User: The target is a bacterial glutamyl-tRNA amidotransferase, with this sequence: MLYESLKKDMLSARKNKESEKVVWFSSLIGELQRTGAKEFEDAQVITLIKKNIESLKENLKGGSGHEAIQREIEFLSAYLPQQMSEAELKAAVEALVAGGATQMKAVMMGLQSQYGGRYDGKVASGIVKEALSKLA
The starting minibinder is: MGDAIDFFVDFIIEKLEEAEKQGKLPEELKELADDLYKLQKIVADEDVFDSPPYKKYRKNRHLFVEFIVKYEASQ

A model of the two together, with the target as the first chain:
Amino acid sequence: MLYESLKKDMLSARKNKESEKVVWFSSLIGELQRTGAKEFEDAQVITLIKKNIESLKENLKGGSGHEAIQREIEFLSAYLPQQMSEAELKAAVEALVAGGATQMKAVMMGLQSQYGGRYDGKVASGIVKEALSKLA
Amino acid sequence: MGDAIDFFVDFIIEKLEEAEKQGKLPEELKELADDLYKLQKIVADEDVFDSPPYKKYRKNRHLFVEFIVKYEASQ
């Protein structure tokens, strides 16, 4: 599982004295662990990774540290699954609705269960709202 | 208290202190380190991730990382 891979890779980075990665792993794992949970679904880890990447991209608008920021973004991105295209996401939403999911919560839960981490939640919610509006 | 963020803060502080003993710690990083010391003290606070010291750490993390890499390469 992704969380266990992060812990294993952090220990490896520490053993190999890769201090840059130790900082990056420790920060990510610390943010997860402060929720009080002992185990984490891959979707939870992916959501946090995406939030970290978004924050780092905002930091690129600053005037310094761009190379280190880029390396961290690349490091985090390597843990993300292949992202769905908008067309793939629309097709998945339509399949869920055709299968009987007629409420926003049910469609979003179905997307999370089948495709968690492979799509942007804001993009997905917009697509779901449009699909459900057609059910009149 | 074996949380990864507690270990992480201690790791960075250790490197900053090593560098300071050698006269290799830039003044800008000394000023930023105040937030790390605050984080080190906020161990039991469940709102640490929304705290001003943590937000400032997140914004400046790359500066600590760049320093540590350069410092270790010089050792």

Advisor: All structures and binding effects here are computed rather than measured, so they may be mistaken.

User: What does F49S do, in a binder loop?

Advisor: It is predicted to be very harmful. F49 lies against the target's G30, E31 and R34, and with serine the binder finds no reliable placement. A small polar group probably cannot cover the surface that glycine leaves open to a ring. The starting design remains the template.

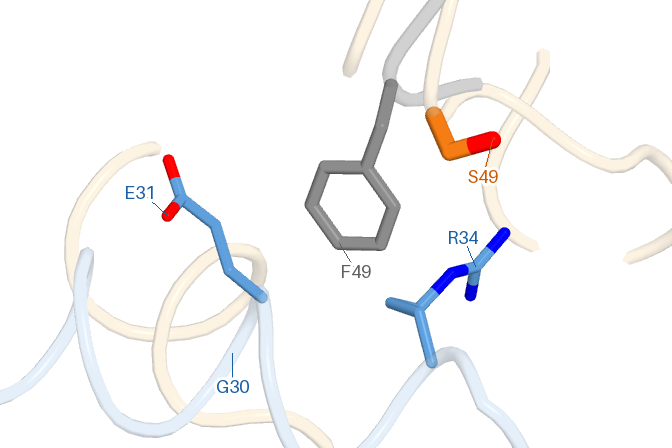
F49S overlaid on the earlier pose by target G30, E31 and R34, with the old side chain gray, the new one orange and target residues blue. Throughout, dashed lines are the polar contacts of just the one model drawn; the text follows the consensus of the predictions, so the two can differ.

User: And V43S, another loop replacement?

Advisor: This one is predicted to be harmless. V43 has no lasting target contact, while S43 makes a backbone hydrogen bond with target R34. Binder A4 loses its packing on target S26 and I29, so gains and losses may cancel. The template keeps valine.

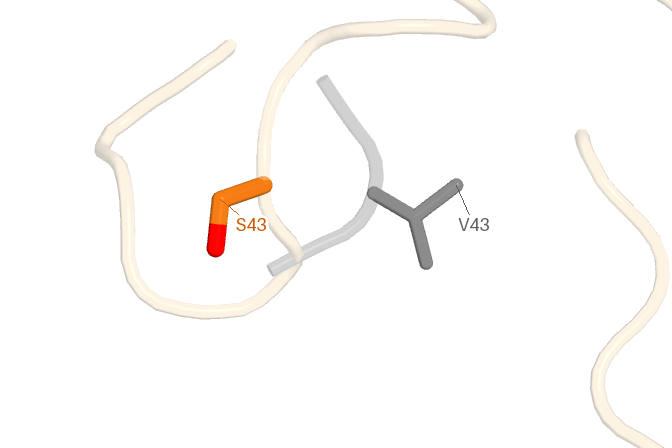
V43S, with the old binder overlaid on the new pose and no target residue close enough to draw.

User: How does F8R fare in helix 1?

Advisor: The replacement is predicted to be helpful. F8 rests on target S26, whereas arginine holds no steady contact, and binder F7 picks up target G30. The contacts leave the gain unexplained, though a bulky ring may suit this spot poorly. This design becomes the template.

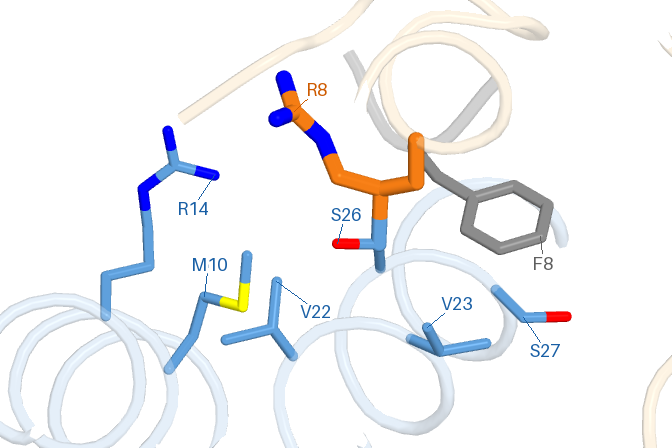
F8R near target R14, V22, V23, S26 and S27.

User: What about R61K in helix 3?

Advisor: R61K is predicted to be helpful and is carried forward. Lysine keeps arginine's packing on target V23 and its salt bridge to target E72, but drops the hydrogen bond to target S27. With no new contact, the benefit is hard to explain; perhaps the slimmer tip fits better.

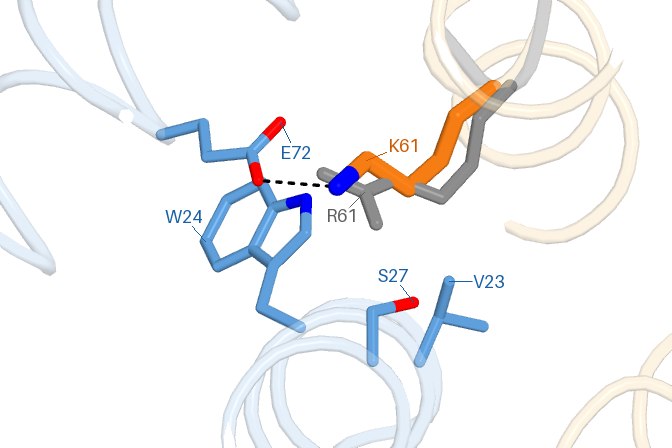
R61K among target V23, W24, S27 and E72.

User: What happens with E72L on the binder?

Advisor: That is predicted to be strongly harmful, so glutamate stays. Binder E72 hydrogen-bonds to target S19, which leucine's side chain cannot do. Leucine only grazes target V23, and the binder shifts, pulling its F11 off S19 and its I12 off V23. The polar bond may help hold it in position.

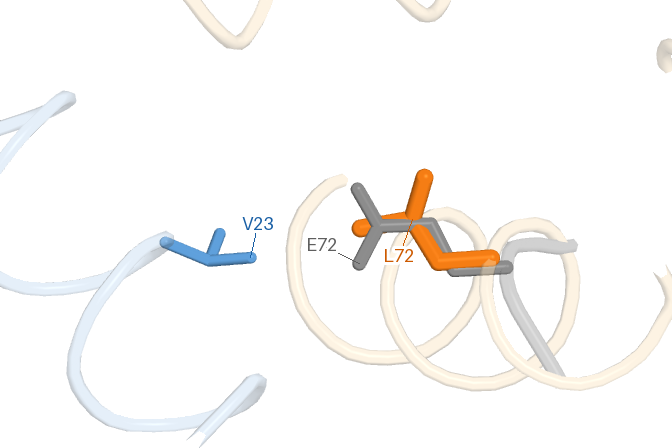
E72L by target V23, with the old binder overlaid on the new pose.

User: And E66Q, also in helix 3?

Advisor: It is predicted to be very harmful and is dropped. E66 packs against target A68, while glutamine merely brushes target G65, A68 and I69. The pose moves, and binder F11 leaves target S19 and V22. The similar shapes suggest that charge matters, although no salt bridge accounts for it.

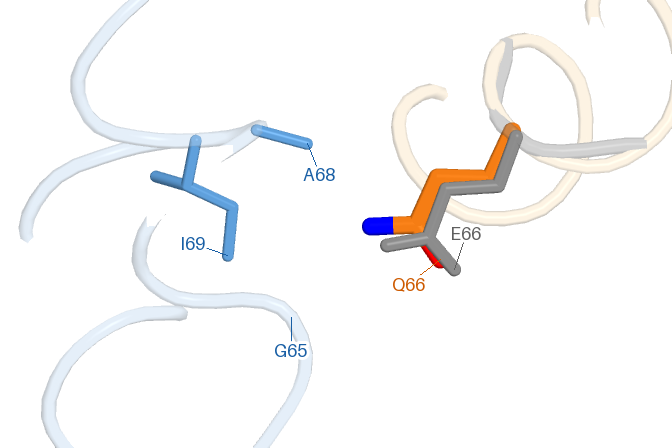
E66Q by target G65, A68 and I69, with the old binder overlaid on the new pose.

User: What does V65S do?

Advisor: The design is predicted to suffer badly, so the template keeps valine. Binder V65 nestles against target E20, V23 and W24, and serine reaches only V23. Valine's branched, nonpolar side chain probably fills a space that a small hydroxyl leaves partly empty.

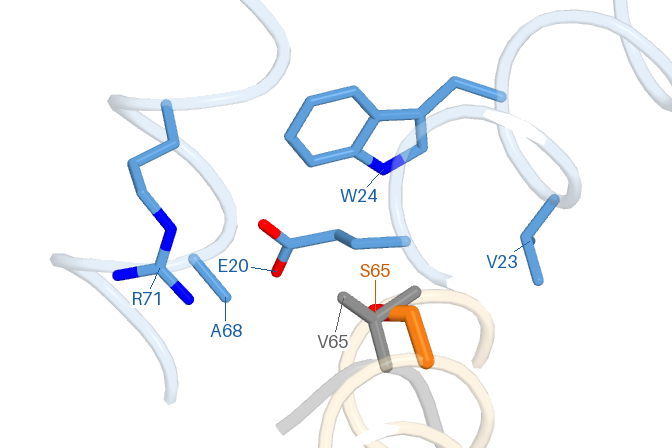
V65S among target E20, V23, W24, A68 and R71.

User: What about a positive charge at 66, with E66K?

Advisor: This is predicted to be very harmful too. Lysine loses the contact with target A68, and the binder shifts again. Target E67 lies nearby, yet lysine forms no steady pairing with it. Glutamate stays, favored over both alternatives for reasons the contacts do not reveal.

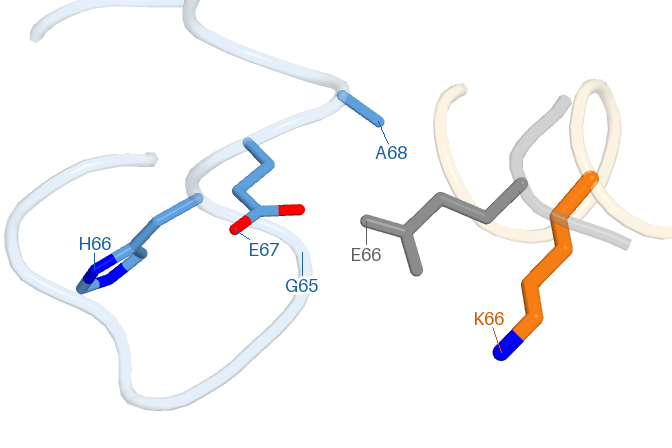
E66K near target G65, H66, E67 and A68.

User: How does F11Y turn out in helix 1?

Advisor: It is predicted to be highly harmful and is left out. F11 sits on target S19, V22 and V23. Tyrosine keeps the valines but trades S19 for S26 as the pose changes. The added hydroxyl may be too large or too polar for the original seat.

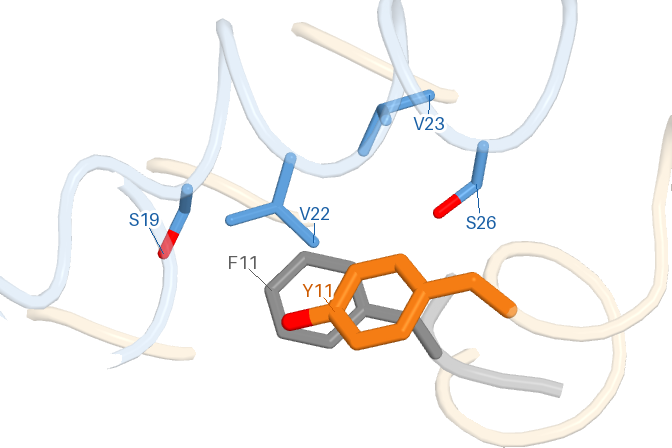
F11Y against target S19, V22, V23 and S26.

User: And K61F?

Advisor: K61F is predicted to be very harmful, so lysine stays. The ring packs widely, on target V23, W24, S27 and E72, but cannot keep the salt bridge. The binder shifts, and its R58 abandons target E31 for target E72. Extra packing apparently cannot replace a positive charge here.

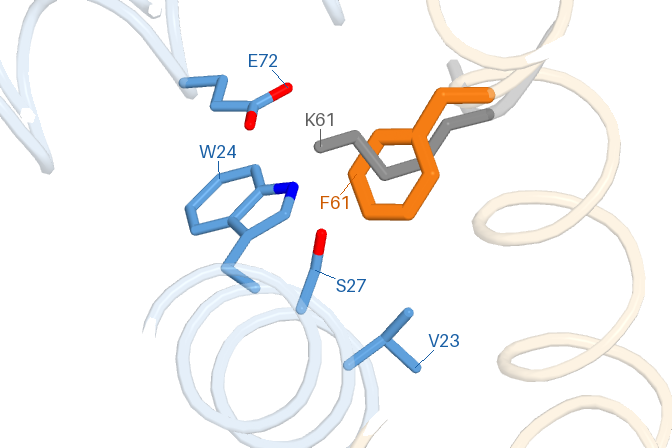
K61F among target V23, W24, S27 and E72.

User: What does I5L do in helix 1?

Advisor: This replacement is predicted to be harmless. I5 only skims target Q33 and R34, and leucine has no persistent contact, so little seems to depend on the difference between these isomers. The template is unchanged.

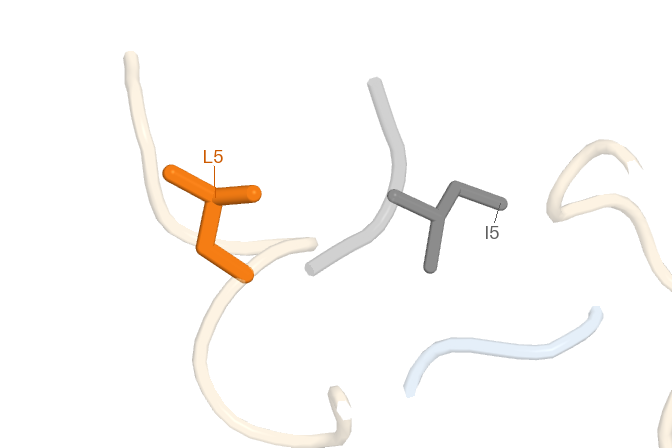
I5L, with the old binder overlaid on the new pose and no target residue close enough to draw.

User: And Y54P in helix 3?

Advisor: It is predicted to be severely harmful and is discarded. Y54 both packs on target E31 and hydrogen-bonds to it, and with proline no dependable pose emerges. Proline removes the ring and hydroxyl and can also distort a helix, so these possible causes cannot be separated.

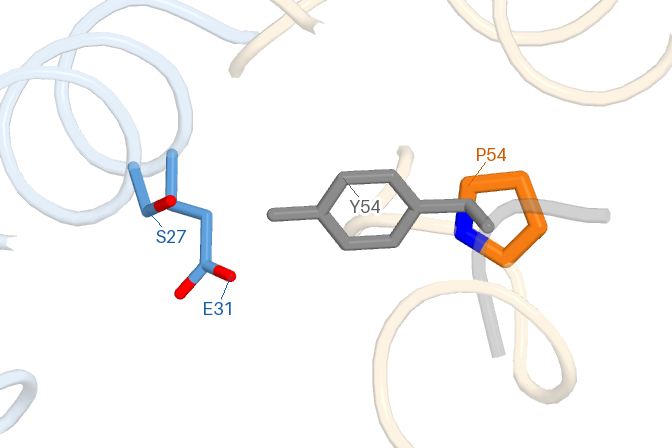
Y54P overlaid on the earlier pose by target S27 and E31.

User: What happens with R8A?

Advisor: Alanine is predicted to be helpful, and this design becomes the template. R8 hardly touches target S26 and S27, whereas A8 packs on S26. Binder A4 also regains its packing on target S26 and I29 and its backbone hydrogen bond with Q33. A small side chain probably lets helix 1 settle closer.

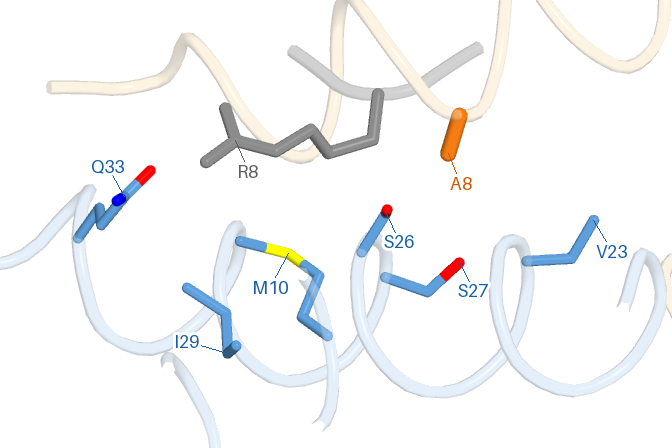
R8A near target V23, S26, S27, I29 and Q33.

User: How does K61N fare?

Advisor: It is predicted to be very harmful, and lysine is retained. Short, neutral asparagine loses the salt bridge to target E72 and barely reaches target V23 and S27, while binder A8 comes off target S26. Together with K61F, this suggests the position needs both length and positive charge.

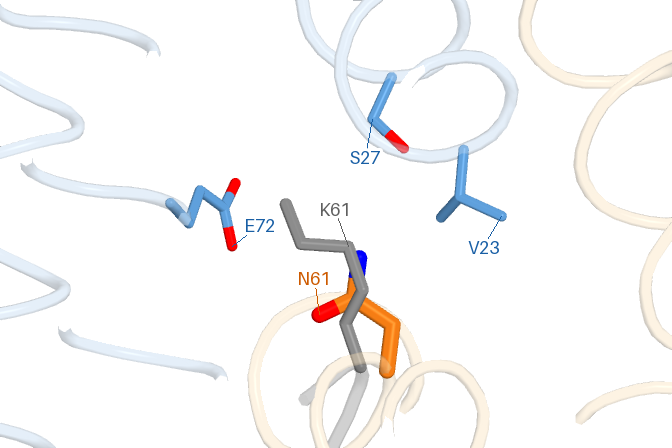
K61N near target V23, S27 and E72.

User: What about Y37R in helix 2?

Advisor: The replacement is predicted to be neutral. Neither side chain keeps a contact with the target, which probably explains why such different chemistry is tolerated. The template keeps tyrosine.

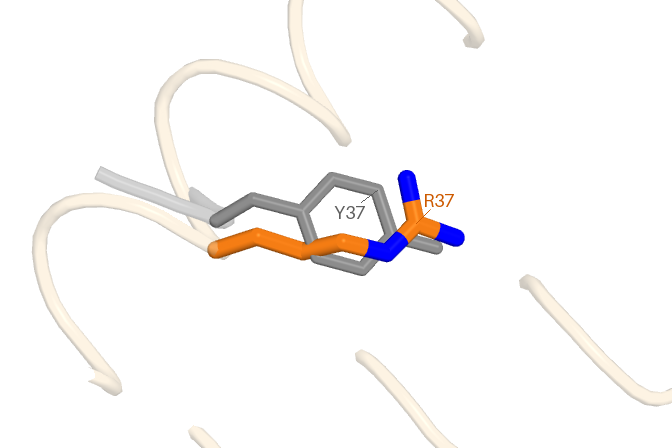
Y37R, with no target residue close enough to draw.

User: And I12H in helix 1?

Advisor: That is predicted to be very harmful, so isoleucine stays. I12 packs on target V23, and with histidine the binder has no convincing placement. A flat, polar ring is probably a poor partner for this exposed valine, which binder F11, K61 and V65 also cover.

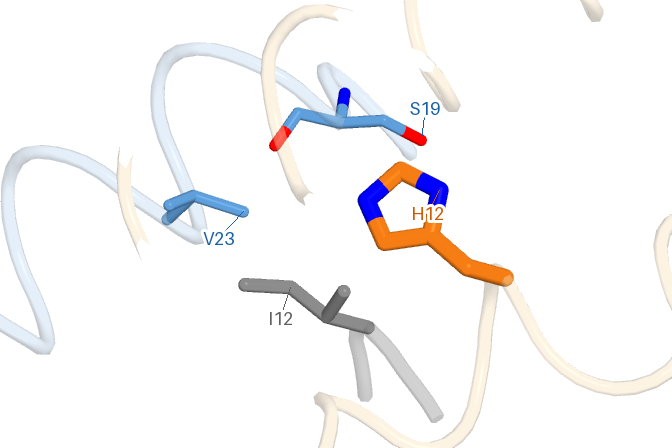
I12H overlaid on the earlier pose by target S19 and V23.

User: What does V69K do in helix 3?

Advisor: It is predicted to be harmless. V69 leans on target E20, while lysine packs on target R71 instead, bringing like charges together. Binder R58 gains a hydrogen bond to target S55, which may offset that repulsion. With no clear gain, valine stays.

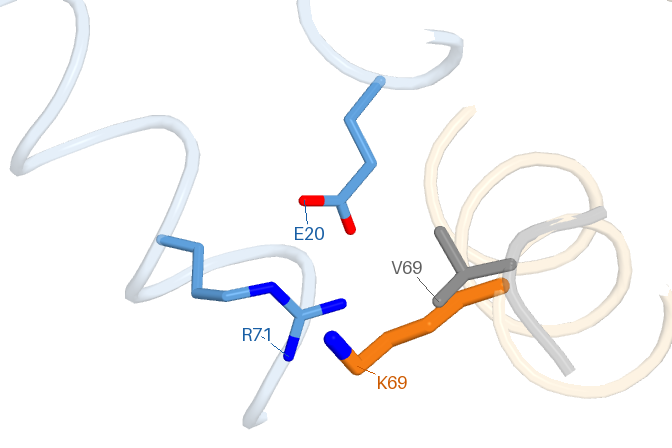
V69K near target E20 and R71.

User: How about A8P?

Advisor: Proline is predicted to be harmful and is not adopted. The binder slides, moving residue 8 from target S26 to S27, G30 and E31, and binder A4 loses its hold on target S26, I29 and Q33. Proline lacks the backbone NH a helix uses, so it may reshape helix 1.

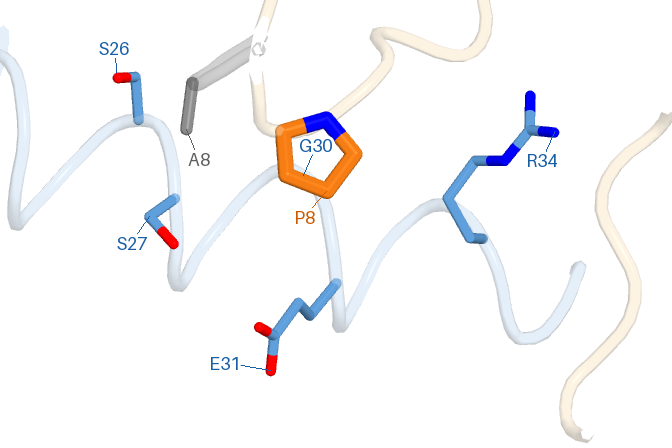
A8P by target S26, S27, G30, E31 and R34, with the old binder overlaid on the new pose.

User: And G2H, near the binder's N-terminus?

Advisor: This is predicted to be harmless. G2 only brushes target Q33, and histidine makes no stable contact, so the position seems peripheral. The template is unchanged.

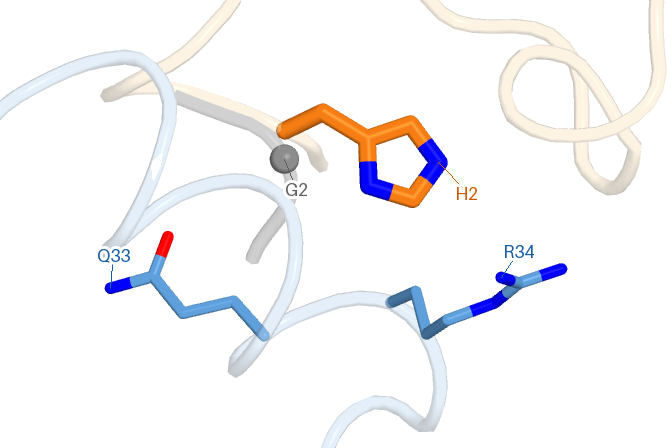
G2H near target Q33 and R34.

User: Which design is best overall?

Advisor: F8A/R61K, reached through F8R, R61K and R8A, is predicted to bind far better than the start, with a confidently modelled interface. Its sequence is: MGDAIDFAVDFIIEKLEEAEKQGKLPEELKELADDLYKLQKIVADEDVFDSPPYKKYRKNKHLFVEFIVKYEASQ

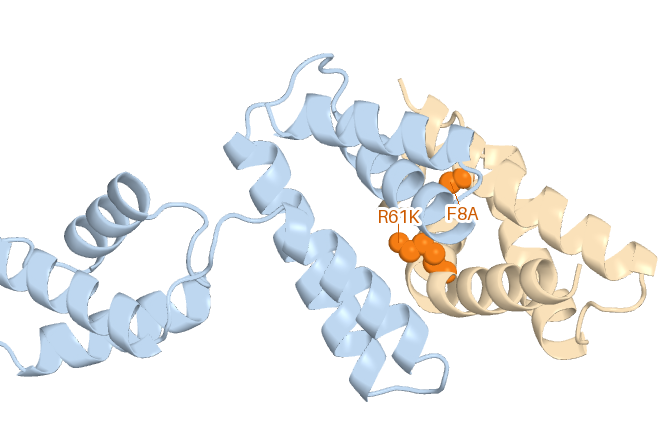
The final complex, with the target pale blue, the binder pale orange and side chains that differ from the start as orange spheres.

User: What does this target want from a binder?

Advisor: The predictions favor nonpolar cover around target V23, from binder F11, I12 and V65, and an aromatic ring at binder 49 over target G30, E31 and R34. Binder position 8 does best with a small helix-forming residue, alanine, against target S26.

Around that packing, they favor a long positive side chain at binder 61, preferably lysine, to pair with target E72. They also favor keeping binder Y54 against target E31, binder E72 bonded to target S19, and glutamate at binder 66. Binder positions 2, 5, 37, 43 and 69 tolerate the replacements tried.

The changes to avoid, on these predictions, are added polarity at binder 11, 12, 49 or 65, loss of the native charge at 61, 66 or 72, and proline at 8 or 54.